Scientist: The target is a DUF4365 domain-containing protein from Proteus mirabilis: MNTNLGMTYLEKVAHGNAGEFYFAYWISNKFVWPCRILDIDMGLDAQVEIYDDKNNSTGMFIGIQVKTTAKTLDESPSISVPLKNIVYWESISDPIILIRVCLNNGKKTPSLYWQHLNKKKLKNNIKKGNESISFNSQKKIN

The starting minibinder is: MSRRRFRRLTFEEAVEYLAEEYGVEDKDLLRRVLRRFGLRKLNEMETLFSLIEIVAEHRGMTVEEVMEAILRAERGR

Here is the predicted structure of the unmutated complex.
Amino acid sequence: MNTNLGMTYLEKVAHGNAGEFYFAYWISNKFVWPCRILDIDMGLDAQVEIYDDKNNSTGMFIGIQVKTTAKTLDESPSISVPLKNIVYWESISDPIILIRVCLNNGKKTPSLYWQHLNKKKLKNNIKKGNESISFNSQKKIN
Amino acid sequence: MSRRRFRRLTFEEAVEYLAEEYGVEDKDLLRRVLRRFGLRKLNEMETLFSLIEIVAEHRGMTVEEVMEAILRAERGR
Repeated sequence: MNTNLGMTYLEKVAHGNAGEFYFAYWISNKFVWPCRILDIDMGLDAQVEIYDDKNNSTGMFIGIQVKTTAKTLDESPSISVPLKNIVYWESISDPIILIRVCLNNGKKTPSLYWQHLNKKKLKNNIKKGNESISFNSQKKIN
Repeated sequence: MSRRRFRRLTFEEAVEYLAEEYGVEDKDLLRRVLRRFGLRKLNEMETLFSLIEIVAEHRGMTVEEVMEAILRAERGR
């Protein structure tokens, strides 16, 4: 039992924040598209909007969920998410991209992997009650 | 397989590869998109075009139509 009466900052929360900020950095730096970090945690972490070559809005949005591990992808190739999150993602009209941030045990810069949570995939997970999502090492952003 | 060959592609080799992979017929349009983003790594280019493809499917557009939306200034808008 933790007996500290003061402020506590959990390593898991720190790693989650690191992953979100690193993805936001990457997309902003490479594509120059806004990445709006969402304050309300309802199962979607951010929203990216595609901007044109005059830096104007196109109105084309991408929903972003970030899942972070301190490890490498090989050490943590899948995640488990509650079915309620999968149901929520299936209900969202915008495309949803799941980002896997691997902090690589602090030994190198983070690796970003991704997959599209398309409606067919989400419906199949819901139908089977499957809470597991795996990542393909070939779907690396950076 | 193509993913096992991590040699540096020339710009034109990347254009040919991406045109085939993402079904782009207008390679000049593809060249303009690539120049706009200035990406140097194939996986960064693949990320960009995969997102374009996903957005295109979602909105009932072609990949080329989303590319054109990204290049609005060049179309005289």

Colleague: All structures and effects here come from a structure prediction model, and real binding may differ.

Scientist: What happens when the binder has tyrosine in place of Leu39 and lysine in place of Glu44?

Colleague: This mutant is predicted to bind far worse, and the model cannot place it reliably. Leu39 rests against the target's Phe31, while Glu44 touches its Trp26 and forms a salt bridge with its Lys30. Lysine would turn that attraction into repulsion, though the tyrosine may also contribute.

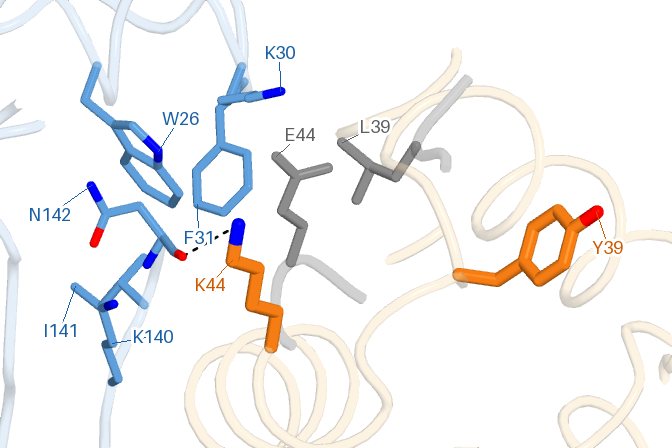
Lysine in place of Glu44 and tyrosine in place of Leu39 near the target's Trp26, Lys30 and Phe31, with old side chains gray, new ones orange and target residues blue. Here and below, any dashes link polar atoms that lie close in one sampled model; the description keeps to bonds found in a majority of the models.

Scientist: And lysine in place of Arg3, with arginine in place of Glu44?

Colleague: The pair is expected to reduce affinity greatly, again leaving the binding mode uncertain. Position 3 stays positive, as it was beside the target's Lys139, so the likelier cause is the charge reversal facing its Lys30.

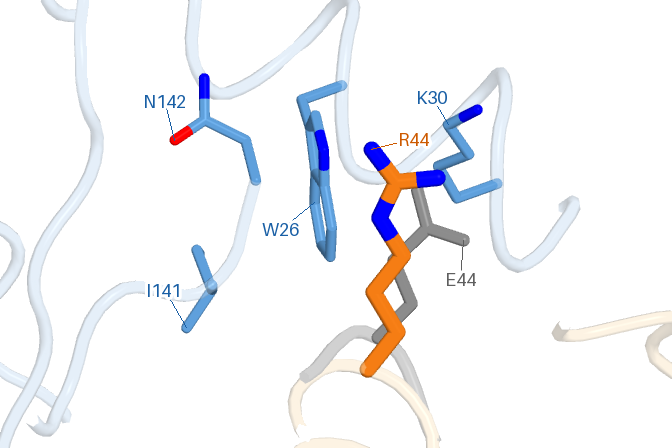
Arginine in place of Glu44, with the target's Trp26 and Lys30.

Scientist: What about tyrosine in place of Leu39 with tryptophan in place of Ala69?

Colleague: That combination is predicted to weaken binding. Ala69 only grazes the target's Asp52, Thr58 and Met60. Both mutations add bulk, but without a dependable model of the complex, neither can be singled out.

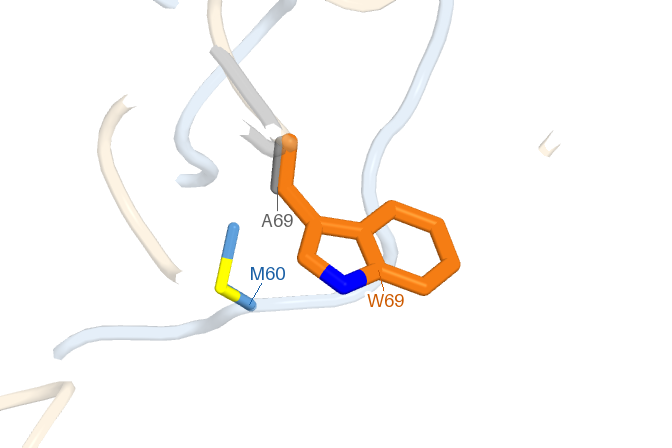
Tryptophan in place of Ala69, with the target's Met60.

Scientist: Suppose the only mutation is tyrosine in place of Ala69.

Colleague: Predicted binding is about the same. The ring lies against the target's Thr58 and Met60, and the binder's Arg72 gains a hydrogen bond to the backbone of target Ser57. These bring no clear benefit, so Ala69 stays.

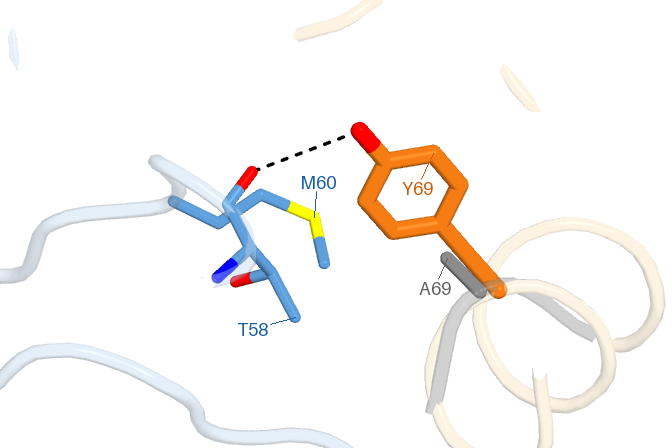
Tyrosine in place of Ala69, with the target's Thr58 and Met60.

Scientist: How does serine in place of Phe37 fare?

Colleague: It is less likely to bind, by the model. Phe37 nestles against the target's Phe31 and Trp33, whereas serine just brushes its Lys30. The binder's Leu39 and Leu51 pick up contacts, but apparently cannot make up for the missing ring.

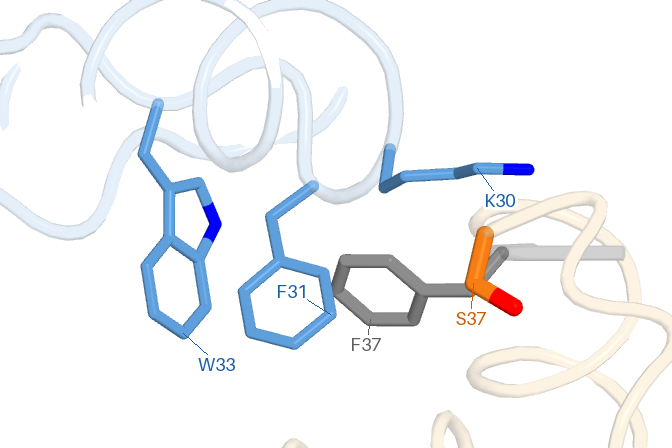
Serine in place of Phe37, with the target's Lys30, Phe31 and Trp33.

Scientist: And asparagine in place of Leu48, together with alanine in place of Glu74?

Colleague: These are predicted to impair binding severely, and no reliable arrangement emerges. Removing Glu74 should ease repulsion from the target's Asp53, so suspicion falls on the polar asparagine, which replaces a greasy contact with the target's Phe31 and Trp33.

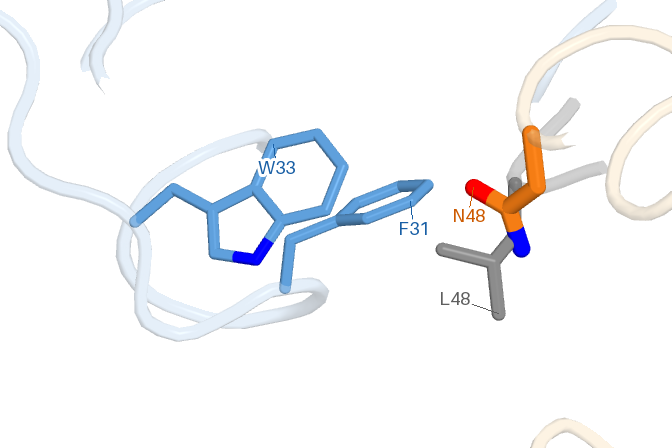
Asparagine in place of Leu48, with the target's Phe31 and Trp33.

Scientist: What does histidine in place of Val66 do?

Colleague: It is expected to reduce affinity. Val66 meets the target's Met60, and with histidine the binder's placement becomes uncertain. A larger, more polar ring may fit this hydrophobic spot poorly.

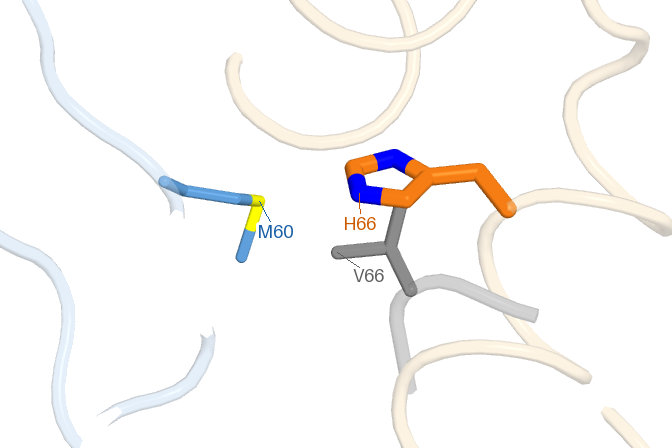
Histidine in place of Val66, with the target's Met60.

Scientist: What about phenylalanine in place of Ile54?

Colleague: The mutant is predicted to bind worse. Ile54 sits against the target's Pro95, Trp114 and His116. The ring leaves Trp114 and extends to Ile96, Ile97, Leu117 and Asn118. It touches more of the target, but perhaps fits less comfortably.

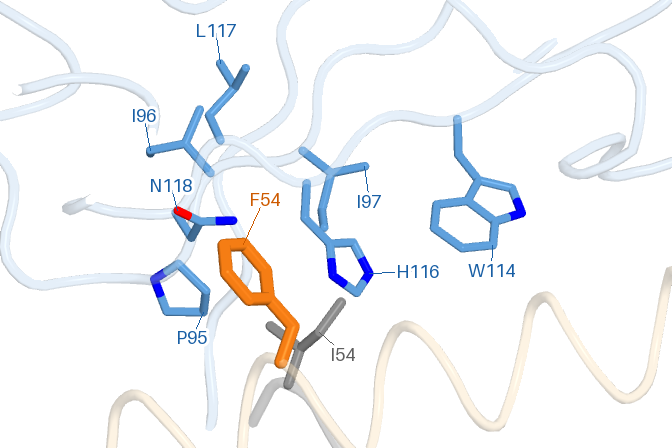
Phenylalanine in place of Ile54, with the target's Pro95, Trp114, His116 and Asn118.

Scientist: And tyrosine in place of Leu39, with glutamine in place of Arg72?

Colleague: Together they are predicted to weaken binding. Tyr39 has no lasting contact where leucine met the target's Phe31. Gln72 keeps arginine's contact with target Asp52 and adds Lys54, but gives up a positive charge beside that acid. The binder's His58 also loses its hydrogen bond to target Ser93. Either mutation could be responsible.

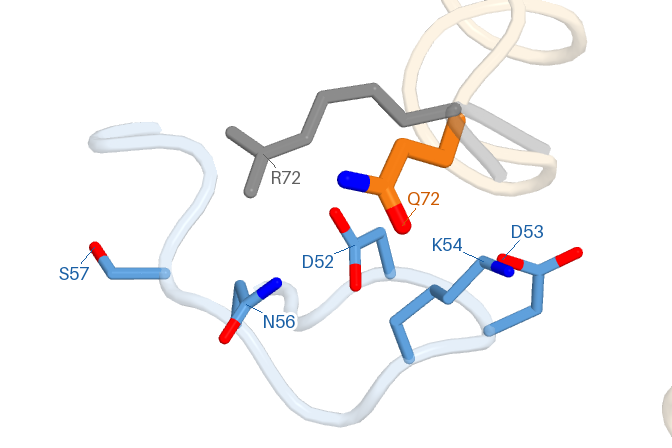
Glutamine in place of Arg72, with the target's Asp52, Asp53 and Lys54.

Scientist: How about leucine in place of Phe37?

Colleague: By the model, it is less likely to bind, and its position on the target is unclear. Taken with the serine result, this suggests that the target's Phe31 and Trp33 prefer an aromatic partner here, and that hydrophobicity alone is not enough.

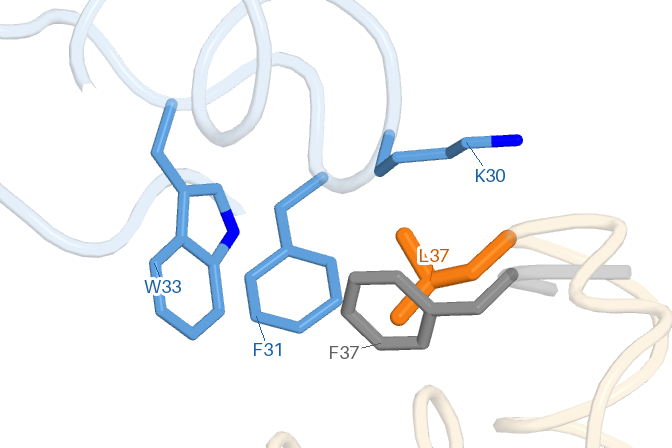
Leucine in place of Phe37, with the target's Lys30, Phe31 and Trp33.

Scientist: And tryptophan in place of Val66?

Colleague: That is expected to reduce affinity sharply, with no trustworthy docking. Tryptophan is bigger than histidine and fares worse, which points to limited room beside the target's Met60.

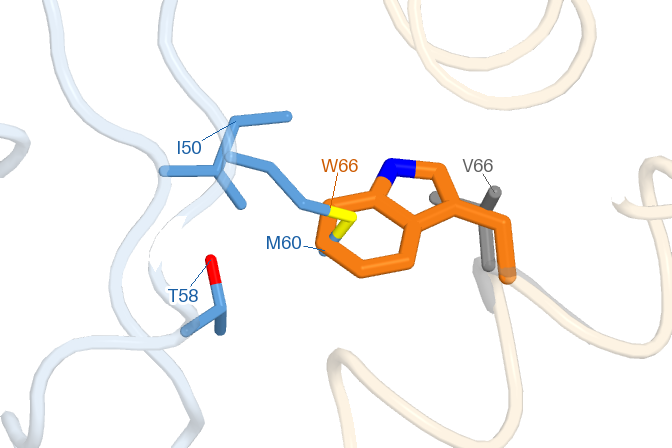
Tryptophan in place of Val66, laid onto the parent's pose, with the target's Ile50, Thr58 and Met60.

Scientist: What comes of arginine in place of Leu39?

Colleague: It is predicted to impair binding. Like tyrosine, arginine fails to hold leucine's contact with the target's Phe31. The binder's Arg40 gains a hydrogen bond to the backbone of target Lys30, but the lost nonpolar contact seems to matter more.

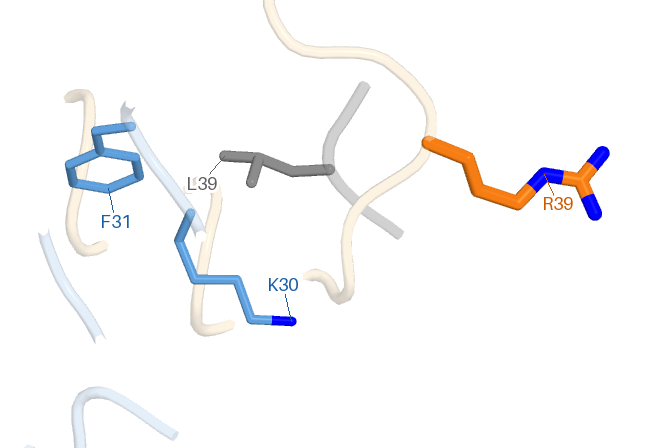
Arginine in place of Leu39, with the target's Lys30 and Phe31.

Scientist: What about tyrosine in place of Phe37 and asparagine in place of His58?

Colleague: This mutant is predicted to bind better, and it becomes the parent sequence. Tyr37 keeps a ring against the target's Phe31 and Trp33 and adds a hydrogen bond to Trp33. Asn58 preserves the bond to the backbone of target Ser93 and the contact with Pro95, though it no longer leans on Ser93 and Asp94. The new bond is a plausible cause, but neither mutation appears alone.

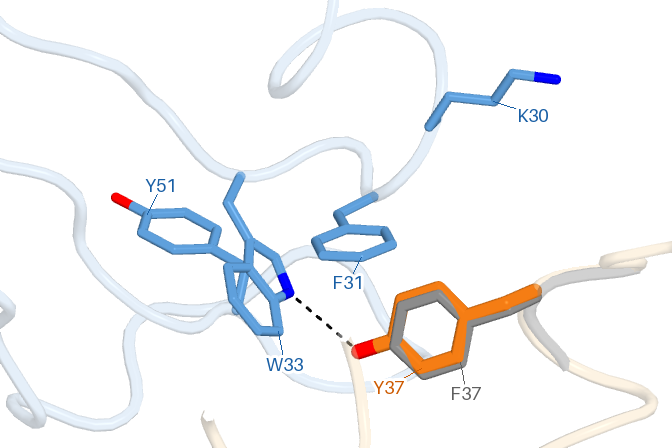
Tyrosine in place of Phe37, with the target's Phe31 and Trp33.

Scientist: On that parent, what does lysine in place of Arg59 do?

Colleague: Expected affinity is essentially unchanged. Both long, positive side chains lie along the target's Met60, so they seem interchangeable. Arg59 is retained.

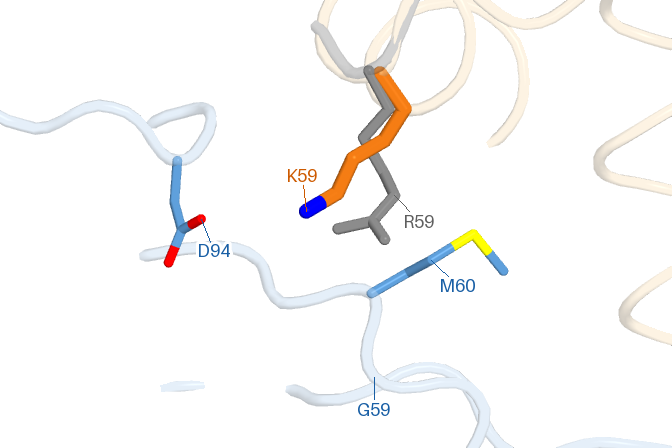
Lysine in place of Arg59, with the target's Gly59, Met60 and Asp94.

Scientist: And phenylalanine in place of Leu48, with arginine in place of Leu71?

Colleague: The pair is predicted to weaken binding greatly. Phe48 still meets the target's Phe31 and Trp33, while position 71 trades a faint contact with target Asp53 for one with Asp52. The binder's Tyr37 loses Trp33, and its Arg36 loses a hydrogen bond to the Asp52 backbone. The larger ring may crowd Tyr37 out, though the arginine could share the blame.

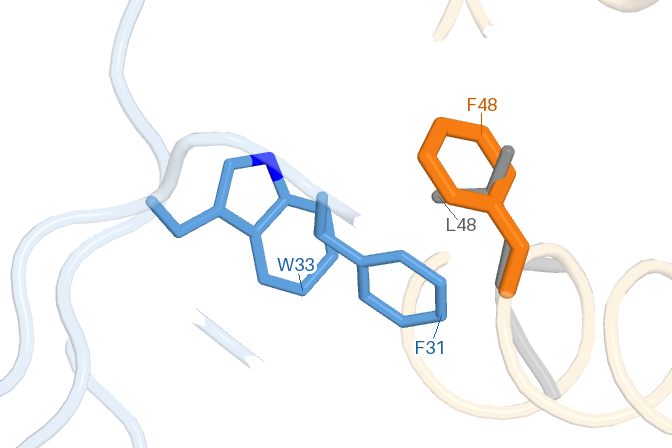
Phenylalanine in place of Leu48, with the target's Phe31 and Trp33.

Scientist: What about phenylalanine in place of Leu51?

Colleague: It is expected to enhance affinity, and it joins the parent sequence. In the preceding parent, Leu51 touches the target's Trp33 and Ile97. Phenylalanine keeps those and also reaches Ile62 and Trp114, probably filling this hydrophobic patch more completely. The binder's Ile54 gains target Ile97, although its Glu44 fits less closely against target Lys30.

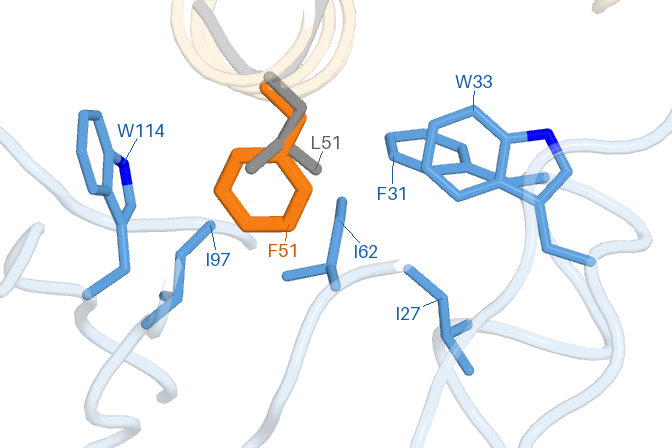
Phenylalanine in place of Leu51, with the target's Trp33, Ile62, Ile97 and Trp114.

Scientist: How do tyrosine in place of Arg36 and leucine in place of Ile54 fare?

Colleague: The mutant is about as likely to bind, by the model, so the parent sequence stands. Like arginine, Tyr36 bonds to the backbone of the target's Asp52 and touches Asp53. Leu54 keeps the target's Ile97 and His116 but loses Pro95 and Trp114. Both mutations seem tolerated, unless their effects cancel.

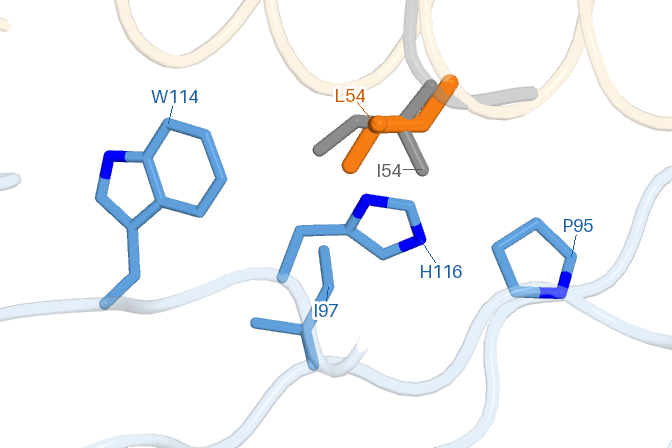
Leucine in place of Ile54, with the target's Pro95, Ile97, Trp114 and His116.

Scientist: And methionine in place of Leu71?

Colleague: This is predicted to strengthen binding, and it is carried forward. Leucine scarcely reaches the target's Asp53, while methionine settles against it, perhaps because its flexible, unbranched chain extends farther.

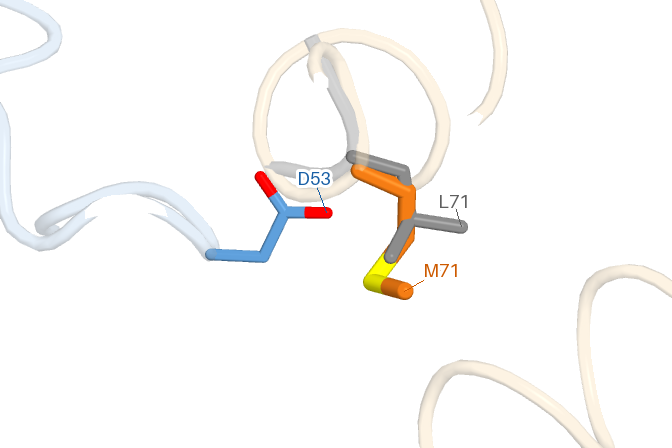
Methionine in place of Leu71, with the target's Asp53.

Scientist: What about tyrosine in place of Ile54, with glutamate in place of Asn58?

Colleague: The mutant is predicted to bind much worse and is not kept. Tyr54 leaves the target's Trp114 and forms hydrogen bonds to the backbone of Leu117 and Asn118. Glu58 still touches target Pro95 but loses the bond to Ser93. That loss and a poorly fitting ring at 54 could both contribute.

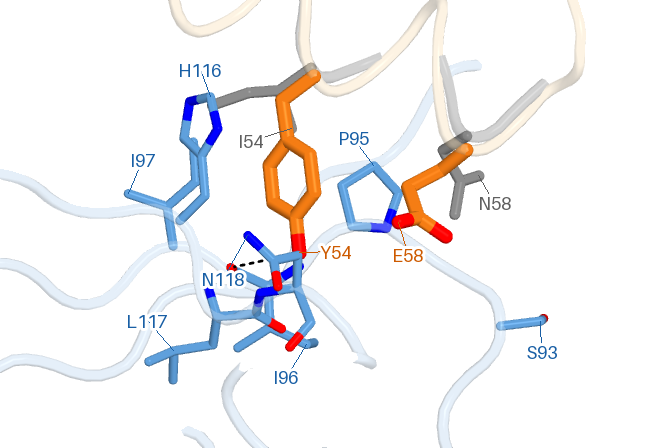
Tyrosine in place of Ile54 and glutamate in place of Asn58, with the target's Ser93, Pro95, Leu117 and Asn118.

Scientist: Which design is best overall?

Colleague: The one with Tyr37, Phe51, Asn58 and Met71. It is predicted to bind far better than the start, with a confidently modelled interface: MSRRRFRRLTFEEAVEYLAEEYGVEDKDLLRRVLRRYGLRKLNEMETLFSFIEIVAENRGMTVEEVMEAIMRAERGR

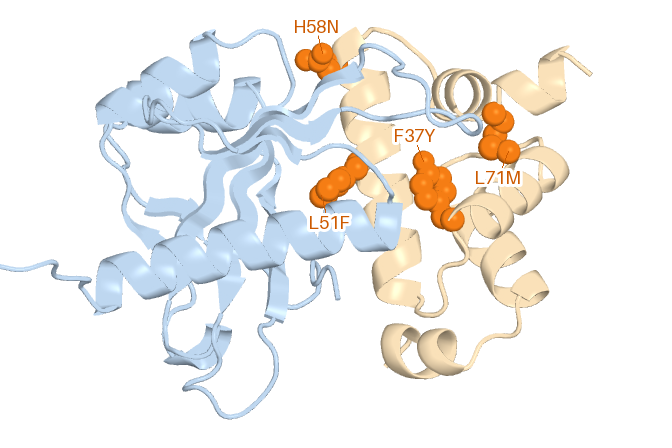
The whole final complex, with the target pale blue, the binder pale orange and side chains that differ from the start as orange spheres.

Scientist: So what does this target want from a binder?

Colleague: The predictions favor a well-fitted hydrophobic core, supplied largely by the binder's fourth helix. Phenylalanine suits position 51, against the target's Trp33, Ile62, Ile97 and Trp114. An aromatic ring at 37 and leucines at 39 and 48 cover the patch formed by the target's Phe31 and Trp33. Position 54 appears to suit isoleucine or leucine, and 66 a compact valine beside target Met60.

Around that core, they favor an acid at 44 facing target Lys30, hydrogen-bond donors at 36 and 58 for the backbone of target Asp52 and Ser93, and methionine at 71 against target Asp53. Positions 59 and 69 allow some variation.

They argue against rings at 54 or 66 and against losing the ring at 37. Positive charge at 44 and asparagine or phenylalanine at 48 also look unfavorable, though these appear only alongside other mutations. Extra contacts alone do not guarantee better predicted binding.